# Reshaping a nanobody against an Mrr domain protein

The target is a restriction endonuclease type IV Mrr domain-containing protein.

Target sequence: MSKEMRKGTDFEQDTADFFAAVLGDDRIERRVKHGHNDRGDIAGLYVRGKRTVVECKNCNEMRLSDWVNQAEEERLNDDAEFGVVVHKRRGCGQKKFGQNYCTMTLETFAAIIAGAHELLEECNAD

Starting nanobody, numbered sequentially along the chain: QVQLQESGGGLVQAGGSLTLSCAVSGLIFDRSTLGWFRQAPGKEREFVAAINLRFNLLYYTDSVKGRFTISRDNAKNTVFLQMNSLKPEDTAVYYCAAEGASSGGNPYDPDAYKYWGQGTQVTVSS

Structure prediction before any mutation:
């Protein structure tokens, strides 16, 4: 395994472990990938009871648009409600892991706040 | 062989302070979650505070927030509970507990902790 592939795999595992620790839920784990229908890197993550796809990136260049589009494709593949990108911030080791970046569209963030994409219209109509 | 050794308990006047220590051996300290629980006579064991040493995540029960501080000394494999502004209702046997090397157990739940110390008595007089 190349150094770059090992960095990516380690970051995925650390991300799963972080969510498991924060939420107290050891069923959250790194997803083993099969084939070409990618469903994100983290299994067992739910936000307000809705499945959430996480795409993890540990890359030198930030390709936010590409990554967000990939997370959206994975969200649709998994029939999930939310999709986000967790990505490495320089200087954030194990003890500062929660300071890594989480990138999503504004619509996704609003949907998380509202509880679902379909609830955005109900929230805004008030 | 995992060992947890509490120290620092004693008798103190209300409003006073104590520091409890928990020395840990037989675990990978930096990847462990360490917790403090307490049990008053006639009551169930209750969660007080915990630290996930890997991610530096801190957890407190509401009744001790702002008064108790959990901390660590990695060189001595020791976790501390600084207890300030002590009240008679803080009187209990205090137990150190460890989840072990894995992450993801519920830090508030005593069933998530595999290893337990012998306990140290804290008595707060009126």
């Amino acid at each position: 395994m190349s150094k770059e592939m090992r960095k990516g795999t380690d970051f995925e595992q650390d991300t799963a472990d972080f969510f498991a620790a924060v939420l107290g839920d050891d069923r959250i784990e790194r997803r083993v990938k099969h084939g070409h229908n990618d469903r994100g890197d983290i299994a067992g993550l739910y936000v307000r009871g809705k499945r959430t796809v996480v795409e993890c990136k540990n890359c030198n260049e930030m390709r936010l648009s590409d990554w967000v589009n990939q997370a959206e494709e994975e969200r649709l593949n998994d029939d999930a409600e939310f999709g986000v990108v967790v990505h490495k911030r320089r200087g954030c080791g194990q003890k500062k892991f929660g300071q890594n970046y989480c990138t999503m569209t504004l619509e996704t963030f609003a949907a998380i706040i509202a509880g679902a994409h379909e609830l955005l219209e109900e929230c805004n109509a008030d | 062989q995992v060992q947890l050794q509490e120290s620092g308990g004693g008798l103190v006047q209300a409003g006073g302070s104590l520091t409890l220590s928990c020395a840990v051996s037989g675990l990978i300290f930096d990847r462990s979650t360490l917790g403090w629980f307490r049990q008053a006579p006639g009551k169930e064991r209750e969660f007080v505070a915990a630290i996930n040493l890997r991610f530096n995540l801190l957890y407190y029960t509401d009744s001790v927030k702002g008064r108790f501080t959990i901390s660590r000394d990695n060189a001595k494999n020791t976790v501390f509970l600084q207890m300030n502004s002590l009240k008679p209702e803080d009187t209990a046997v205090y137990y150190c507990a460890a989840e072990g090397a894995s992450s993801g157990g519920n830090p508030y739940d005593p069933d998530a902790y595999k290893y337990w110390g012998q306990g140290t008595q804290v008595t707060v007089s009126s």

All structures here are computer models, and every effect on binding is predicted from them rather than measured.

## CDR2 beside the target's Lys95

The first candidate carries Asn56Asp in the nanobody's CDR2, and predicted binding is essentially unchanged. Both side chains rest against the target's Lys95. An aspartate beside a lysine might be expected to form a salt bridge, but none appears in the model. The starting design remains the parent, the best design so far, on which the next candidate is built.

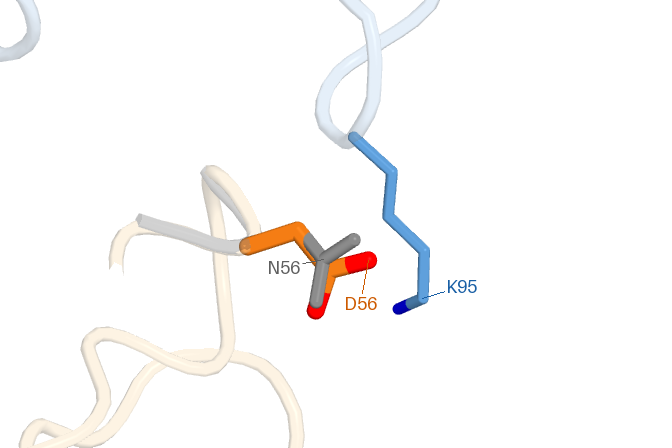
Asn56Asp beside the target's Lys95, with the old side chain in gray, the new one in orange and the target residue in blue. Here and below, any dashes link polar atoms that lie close in one sampled model; a bond that most other predictions lack is treated as absent in the text.

## CDR3 and the target surface from Gln13 to Asp26

Gly100Thr and Gly105Ala enter CDR3 together, and the modelled interaction gets stronger. Position 100 has no lasting contact with the target before or after, and position 105 only grazes the target's Gly24 and Asp26 in either form. The binder's Gly104 even loses a backbone hydrogen bond to Asp26, so the contacts do not explain the gain. Replacing flexible glycines may steady the loop, though neither substitution can be credited alone. Both pass into the new parent.

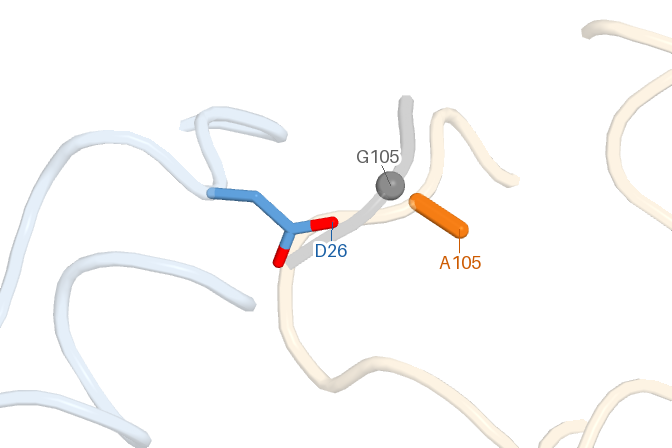
Gly105Ala, shown with the target's Asp26.

Ser102Arg, in the same loop, comes out ahead in the prediction. The serine hydrogen-bonds to the target's Asp26, whereas the longer arginine reaches a target helix, lying against Gln13 and Asp17 and forming a salt bridge with the latter. A positive side chain plausibly suits this acidic surface. Other contacts shift too: the binder's Arg31 gains a hydrogen bond to the target's Gln94, its Ala105 settles against Ala20 and Asp26, and its Gly104 gives up a backbone hydrogen bond to Asp25. Arg102 is carried forward.

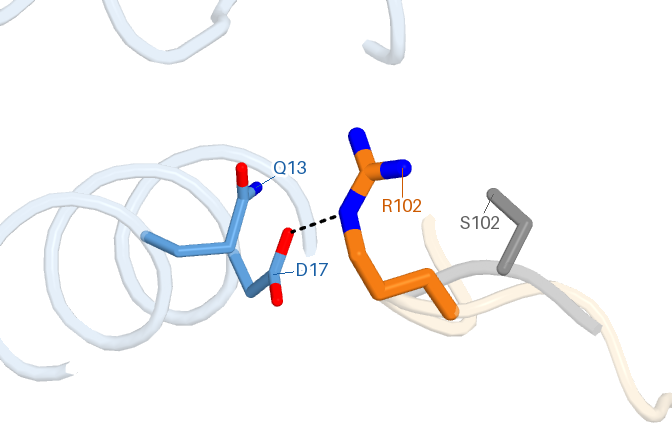
Ser102Arg with the target's Gln13 and Asp17, the old binder superimposed on the new pose.

With Arg102Ile, predicted binding is weaker. Isoleucine loses the contacts with the target's Gln13 and Asp17, salt bridge included, and merely brushes Asp26. The binder's Gly104 recovers its bond to Asp25, but its Arg31, Arg54 and Ala105 lose contacts with the target's Gln94, Lys95 and Ala20, respectively. Hydrophobic bulk seems a poor replacement for arginine's reach and charge, and the parent keeps Arg102.

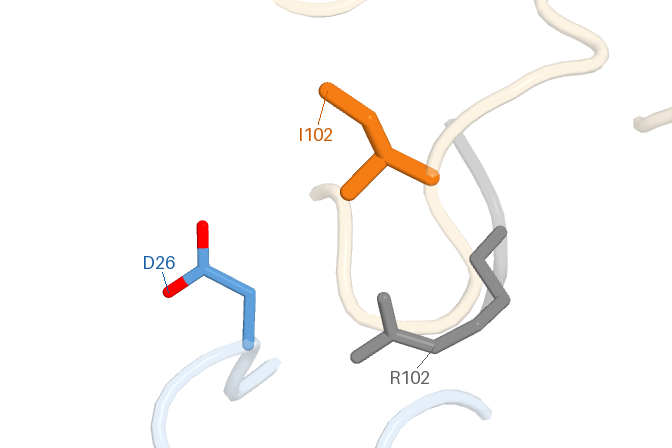
Arg102Ile with the target's Asp26, the old binder superimposed on the new pose.

## Around the interface in CDR1 and CDR3

Arg31Lys in CDR1 leaves the prediction about where it was. Lysine preserves the positive charge but drops the hydrogen bond to the target's Gln94, which suggests that this bond contributes little. The substitution is not adopted.

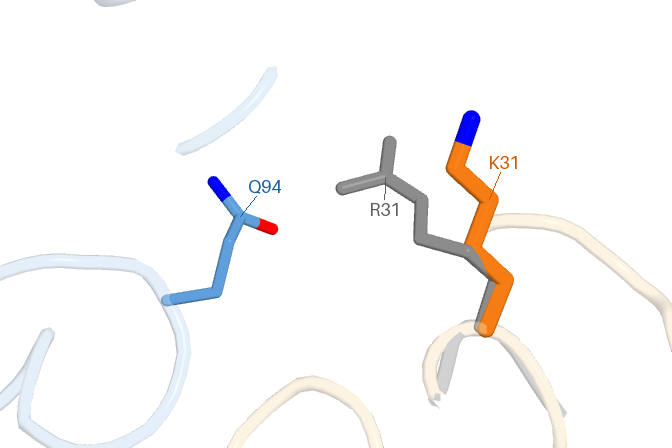
Arg31Lys, shown with the target's Gln94.

The calculation disfavors Lys114Asp, a charge reversal near the end of CDR3. Neither residue holds a contact with the target, so the effect appears indirect. The binder's Ala105 comes away from the target's Ala20 and Asp26, its Arg31 releases Gln94, and its Gly104 regains the backbone bond to Asp25. The loop may be rearranging, or added negative charge may be unwelcome against an aspartate-rich site. Lys114 stays.

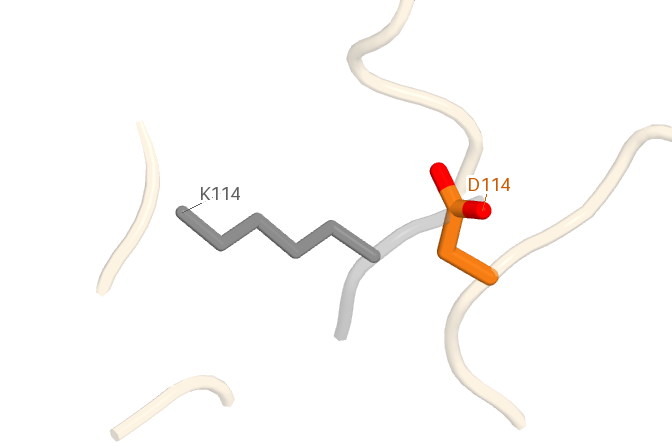
Lys114Asp, with no target residue near enough to draw.

When CDR3 takes Gly104Ser, the modelled interaction gets weaker. The glycine lightly touches the target's Ala21, while the serine finds no stable partner. The binder's Arg102 gains a hydrogen bond to the backbone of the target's Ile28, but its Ser103, framework Arg72 and Arg31 lose contacts with Asp17, Lys95 and Gln94, respectively. Glycine may permit a loop shape or close approach that a side chain disturbs, and the parent retains it.

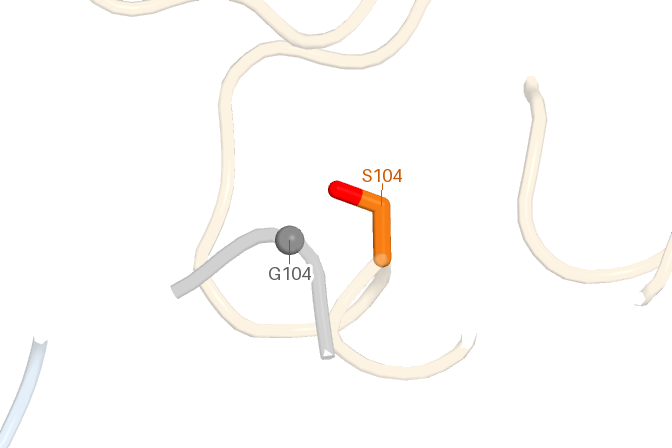
Gly104Ser, with the old binder superimposed on the new pose and no target residue near enough to draw.

## CDR2 and CDR3 along the target's helix and loops

The next candidate combines Arg54Phe in CDR2 with Gly104Asn and Asn106Gly in CDR3, and its predicted binding is far weaker. In the parent, Arg54 forms salt bridges with the target's Asp14 and Asp17, lies against Asp17 and Gln94, hydrogen-bonds to Gln94 and shares a backbone hydrogen bond with Lys95. Phenylalanine leans on Asp14 and Gln94 but makes none of those polar links.

In CDR3, Asn104 only skims the target's Ala21, as glycine does, and Gly106 forfeits the asparagine's hydrogen bond to Asp26. The binder's Phe55 trades contact with the target's Ala21 and Gln94 for Asp14, its Arg102 gains a salt bridge to Asp14, and its Arg31 loses Gln94. Removing Arg54 is a likely cause of the drop, but this candidate cannot separate the three substitutions. None is kept.

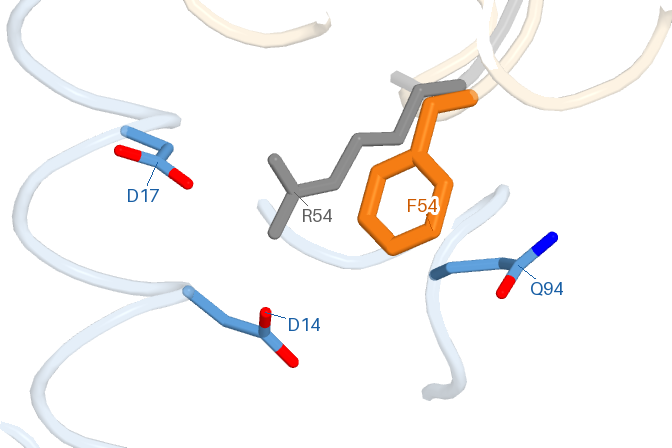
Arg54Phe, shown with the target's Asp14, Asp17 and Gln94.

Pro110Ala in CDR3 comes out level with the parent in the prediction. Neither residue engages the target. The hydrogen bond from the binder's Arg31 to the target's Gln94 disappears, again at no evident cost. The parent keeps its proline.

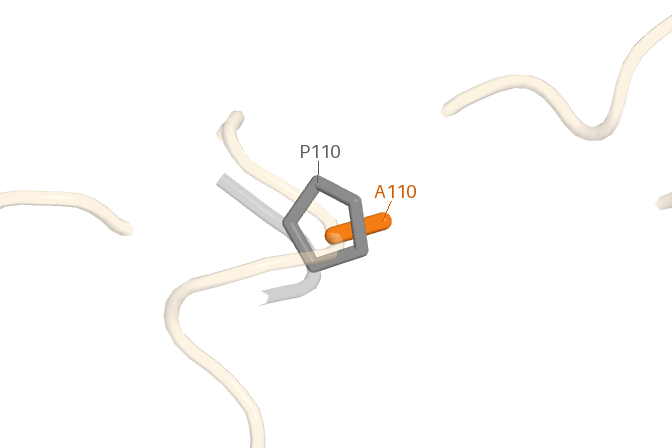
Pro110Ala, with no target residue close enough to show.

Tyr59Met in CDR2 is disfavored by the calculation. Tyrosine hydrogen-bonds to the backbone of the target's Ala21, while methionine, which has no hydroxyl to offer, makes no consistent contact. The lost bond is the simplest explanation, although the ring's shape could also matter. Tyr59 remains.

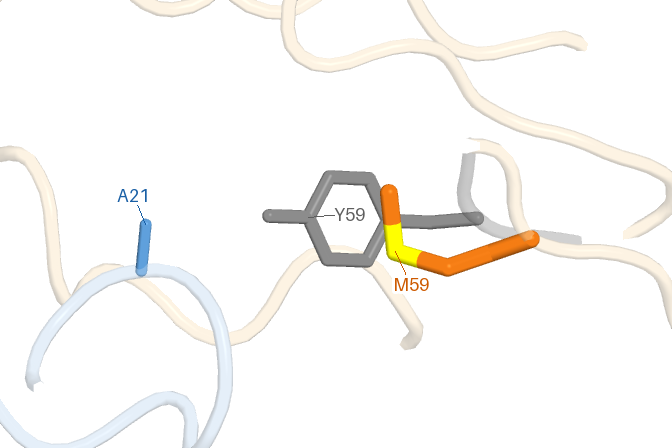
Tyr59Met, shown with the target's Ala21.

Predicted binding is stronger with Glu99Asp, near the start of CDR3. The side chain keeps its negative charge and becomes one carbon shorter. Neither version has a steady partner on the target, so the contacts leave this result unexplained; an effect on how the loop sits is one possibility. Asp99 joins the parent.

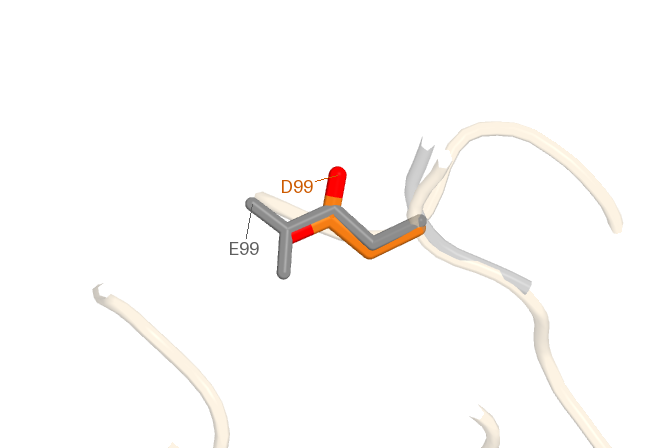
Glu99Asp, with no target residue within drawing distance.

Leu57Arg in CDR2 comes out far behind in the prediction. Leucine nestles against the target's Ala21 and Val22, a small hydrophobic patch on the helix. With arginine, the model cannot place the nanobody reliably, so no new contacts can be described. A long, charged side chain probably fits this nonpolar spot badly. The parent retains Leu57.

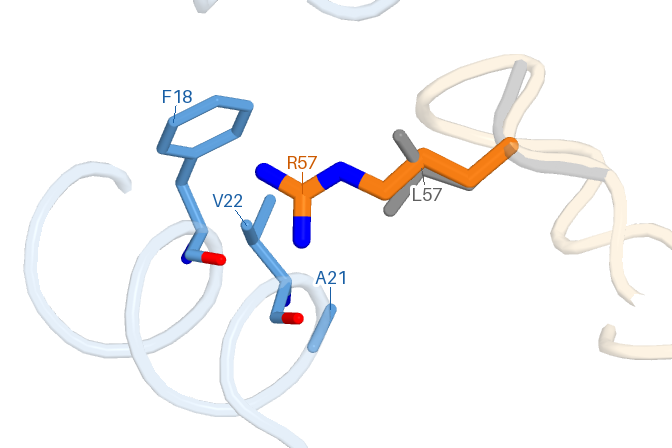
Leu57Arg with the target's Phe18, Ala21 and Val22, the variant superimposed on the parent's pose.

Arg54Asn, made on its own, leaves the modelled interaction much weaker. Asparagine still hydrogen-bonds to the target's Gln94, but the salt bridges to Asp14 and Asp17, the close packing and the backbone bond to Lys95 are gone. The binder also loses a salt bridge from its Asp30 to Lys95, the bond from its Arg31 to Gln94 and the contact of its Phe55 with Ala21. A short, neutral polar group is apparently not enough here, and Arg54 stays.

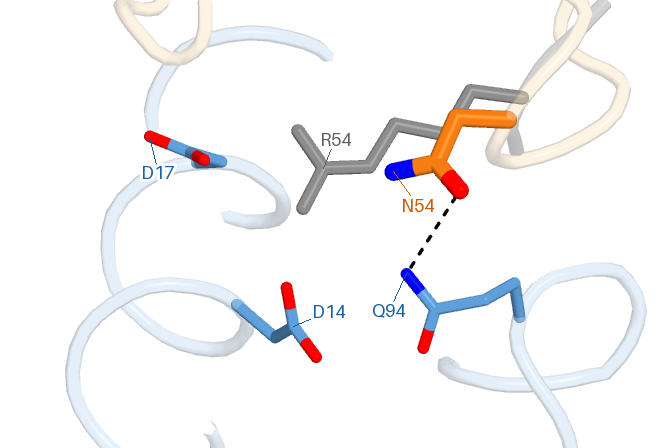
Arg54Asn, shown with the target's Asp14, Asp17 and Gln94.

Leu58Pro in CDR2, together with Ala101Ser and Asn106Arg in CDR3, is favored by the calculation. Positions 58 and 101 make no sustained contact with the target in either form. At position 106, a hydrogen bond to the target's Asp26 becomes a salt bridge. Pairing arginine with this loop aspartate is an appealing explanation, but the other two substitutions could contribute through loop shape, and none is tested alone. All three are carried forward.

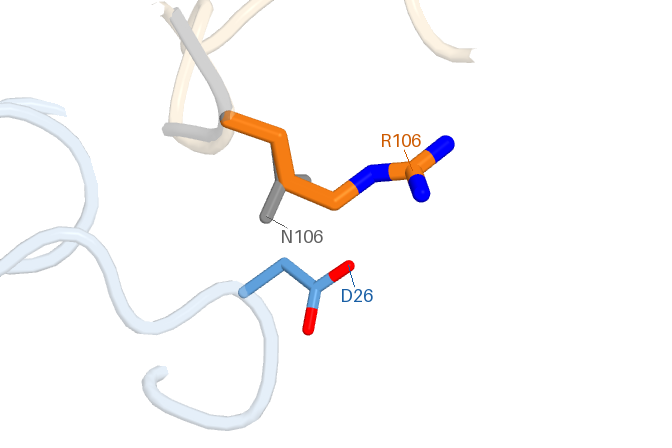
Asn106Arg, shown with the target's Asp26.

With Arg54Ile, predicted binding is far weaker. Isoleucine keeps only a packing contact with the target's Gln94, losing the arginine's salt bridges and hydrogen bonds, and the binder's Phe55 again parts from Ala21. Both a polar and a hydrophobic replacement fare badly in isolation, which points to a need for positive charge that reaches the target's Asp14 and Asp17. The substitution is discarded.

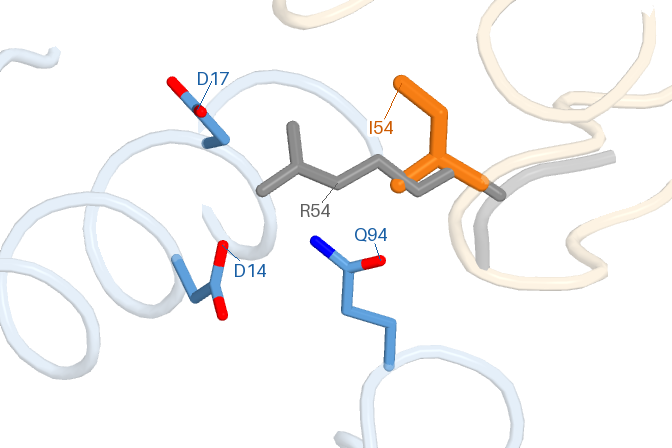
Arg54Ile, shown with the target's Asp14, Asp17 and Gln94.

## The interface as a whole

The best design carries Leu58Pro, Glu99Asp, Gly100Thr, Ala101Ser, Ser102Arg, Gly105Ala and Asn106Arg. Its predicted binding is far stronger than that of the starting nanobody, and its interface is modelled with confidence.

Final sequence: QVQLQESGGGLVQAGGSLTLSCAVSGLIFDRSTLGWFRQAPGKEREFVAAINLRFNLPYYTDSVKGRFTISRDNAKNTVFLQMNSLKPEDTAVYYCAADTSRSGARPYDPDAYKYWGQGTQVTVSS

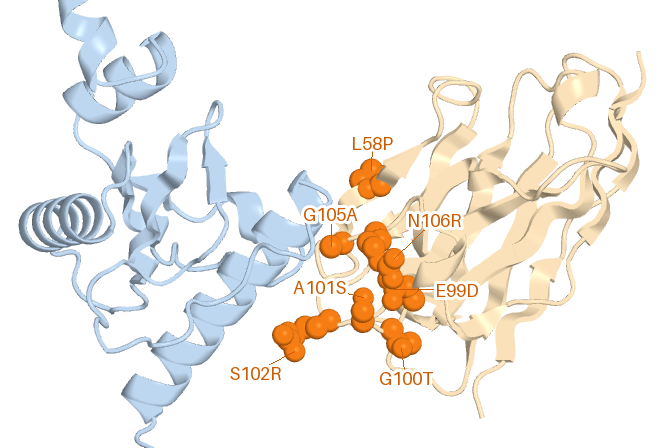
The whole final complex, with the target in pale blue, the binder in pale orange and the side chains that differ from the start as orange spheres.

Against this target, the predictions favor long, positive side chains facing its aspartates. The binder's Arg54 bridges Asp14 and Asp17 while also engaging Gln94 and Lys95, and its Arg102 adds a salt bridge to Asp17. Its Arg106 pairs with Asp26, though the support for it comes only from a combined substitution.

Alongside these charges, the favored design keeps hydrophobic side chains in CDR2, with Leu57 on the target's Ala21 and Val22, and Phe55, never varied, on a surface that includes Phe18, Ala21 and Phe97. The binder's Tyr59 supplies a hydrogen bond to the Ala21 backbone. In CDR3, the calculation prefers Asp99 and the pair Thr100 and Ala105, although none adds a firm contact when introduced.

The predictions argue against neutral replacements for the binder's Arg54 or Arg102, a bulky charged residue at 57, loss of the tyrosine at 59, a side chain in place of Gly104, and a negative charge at 114.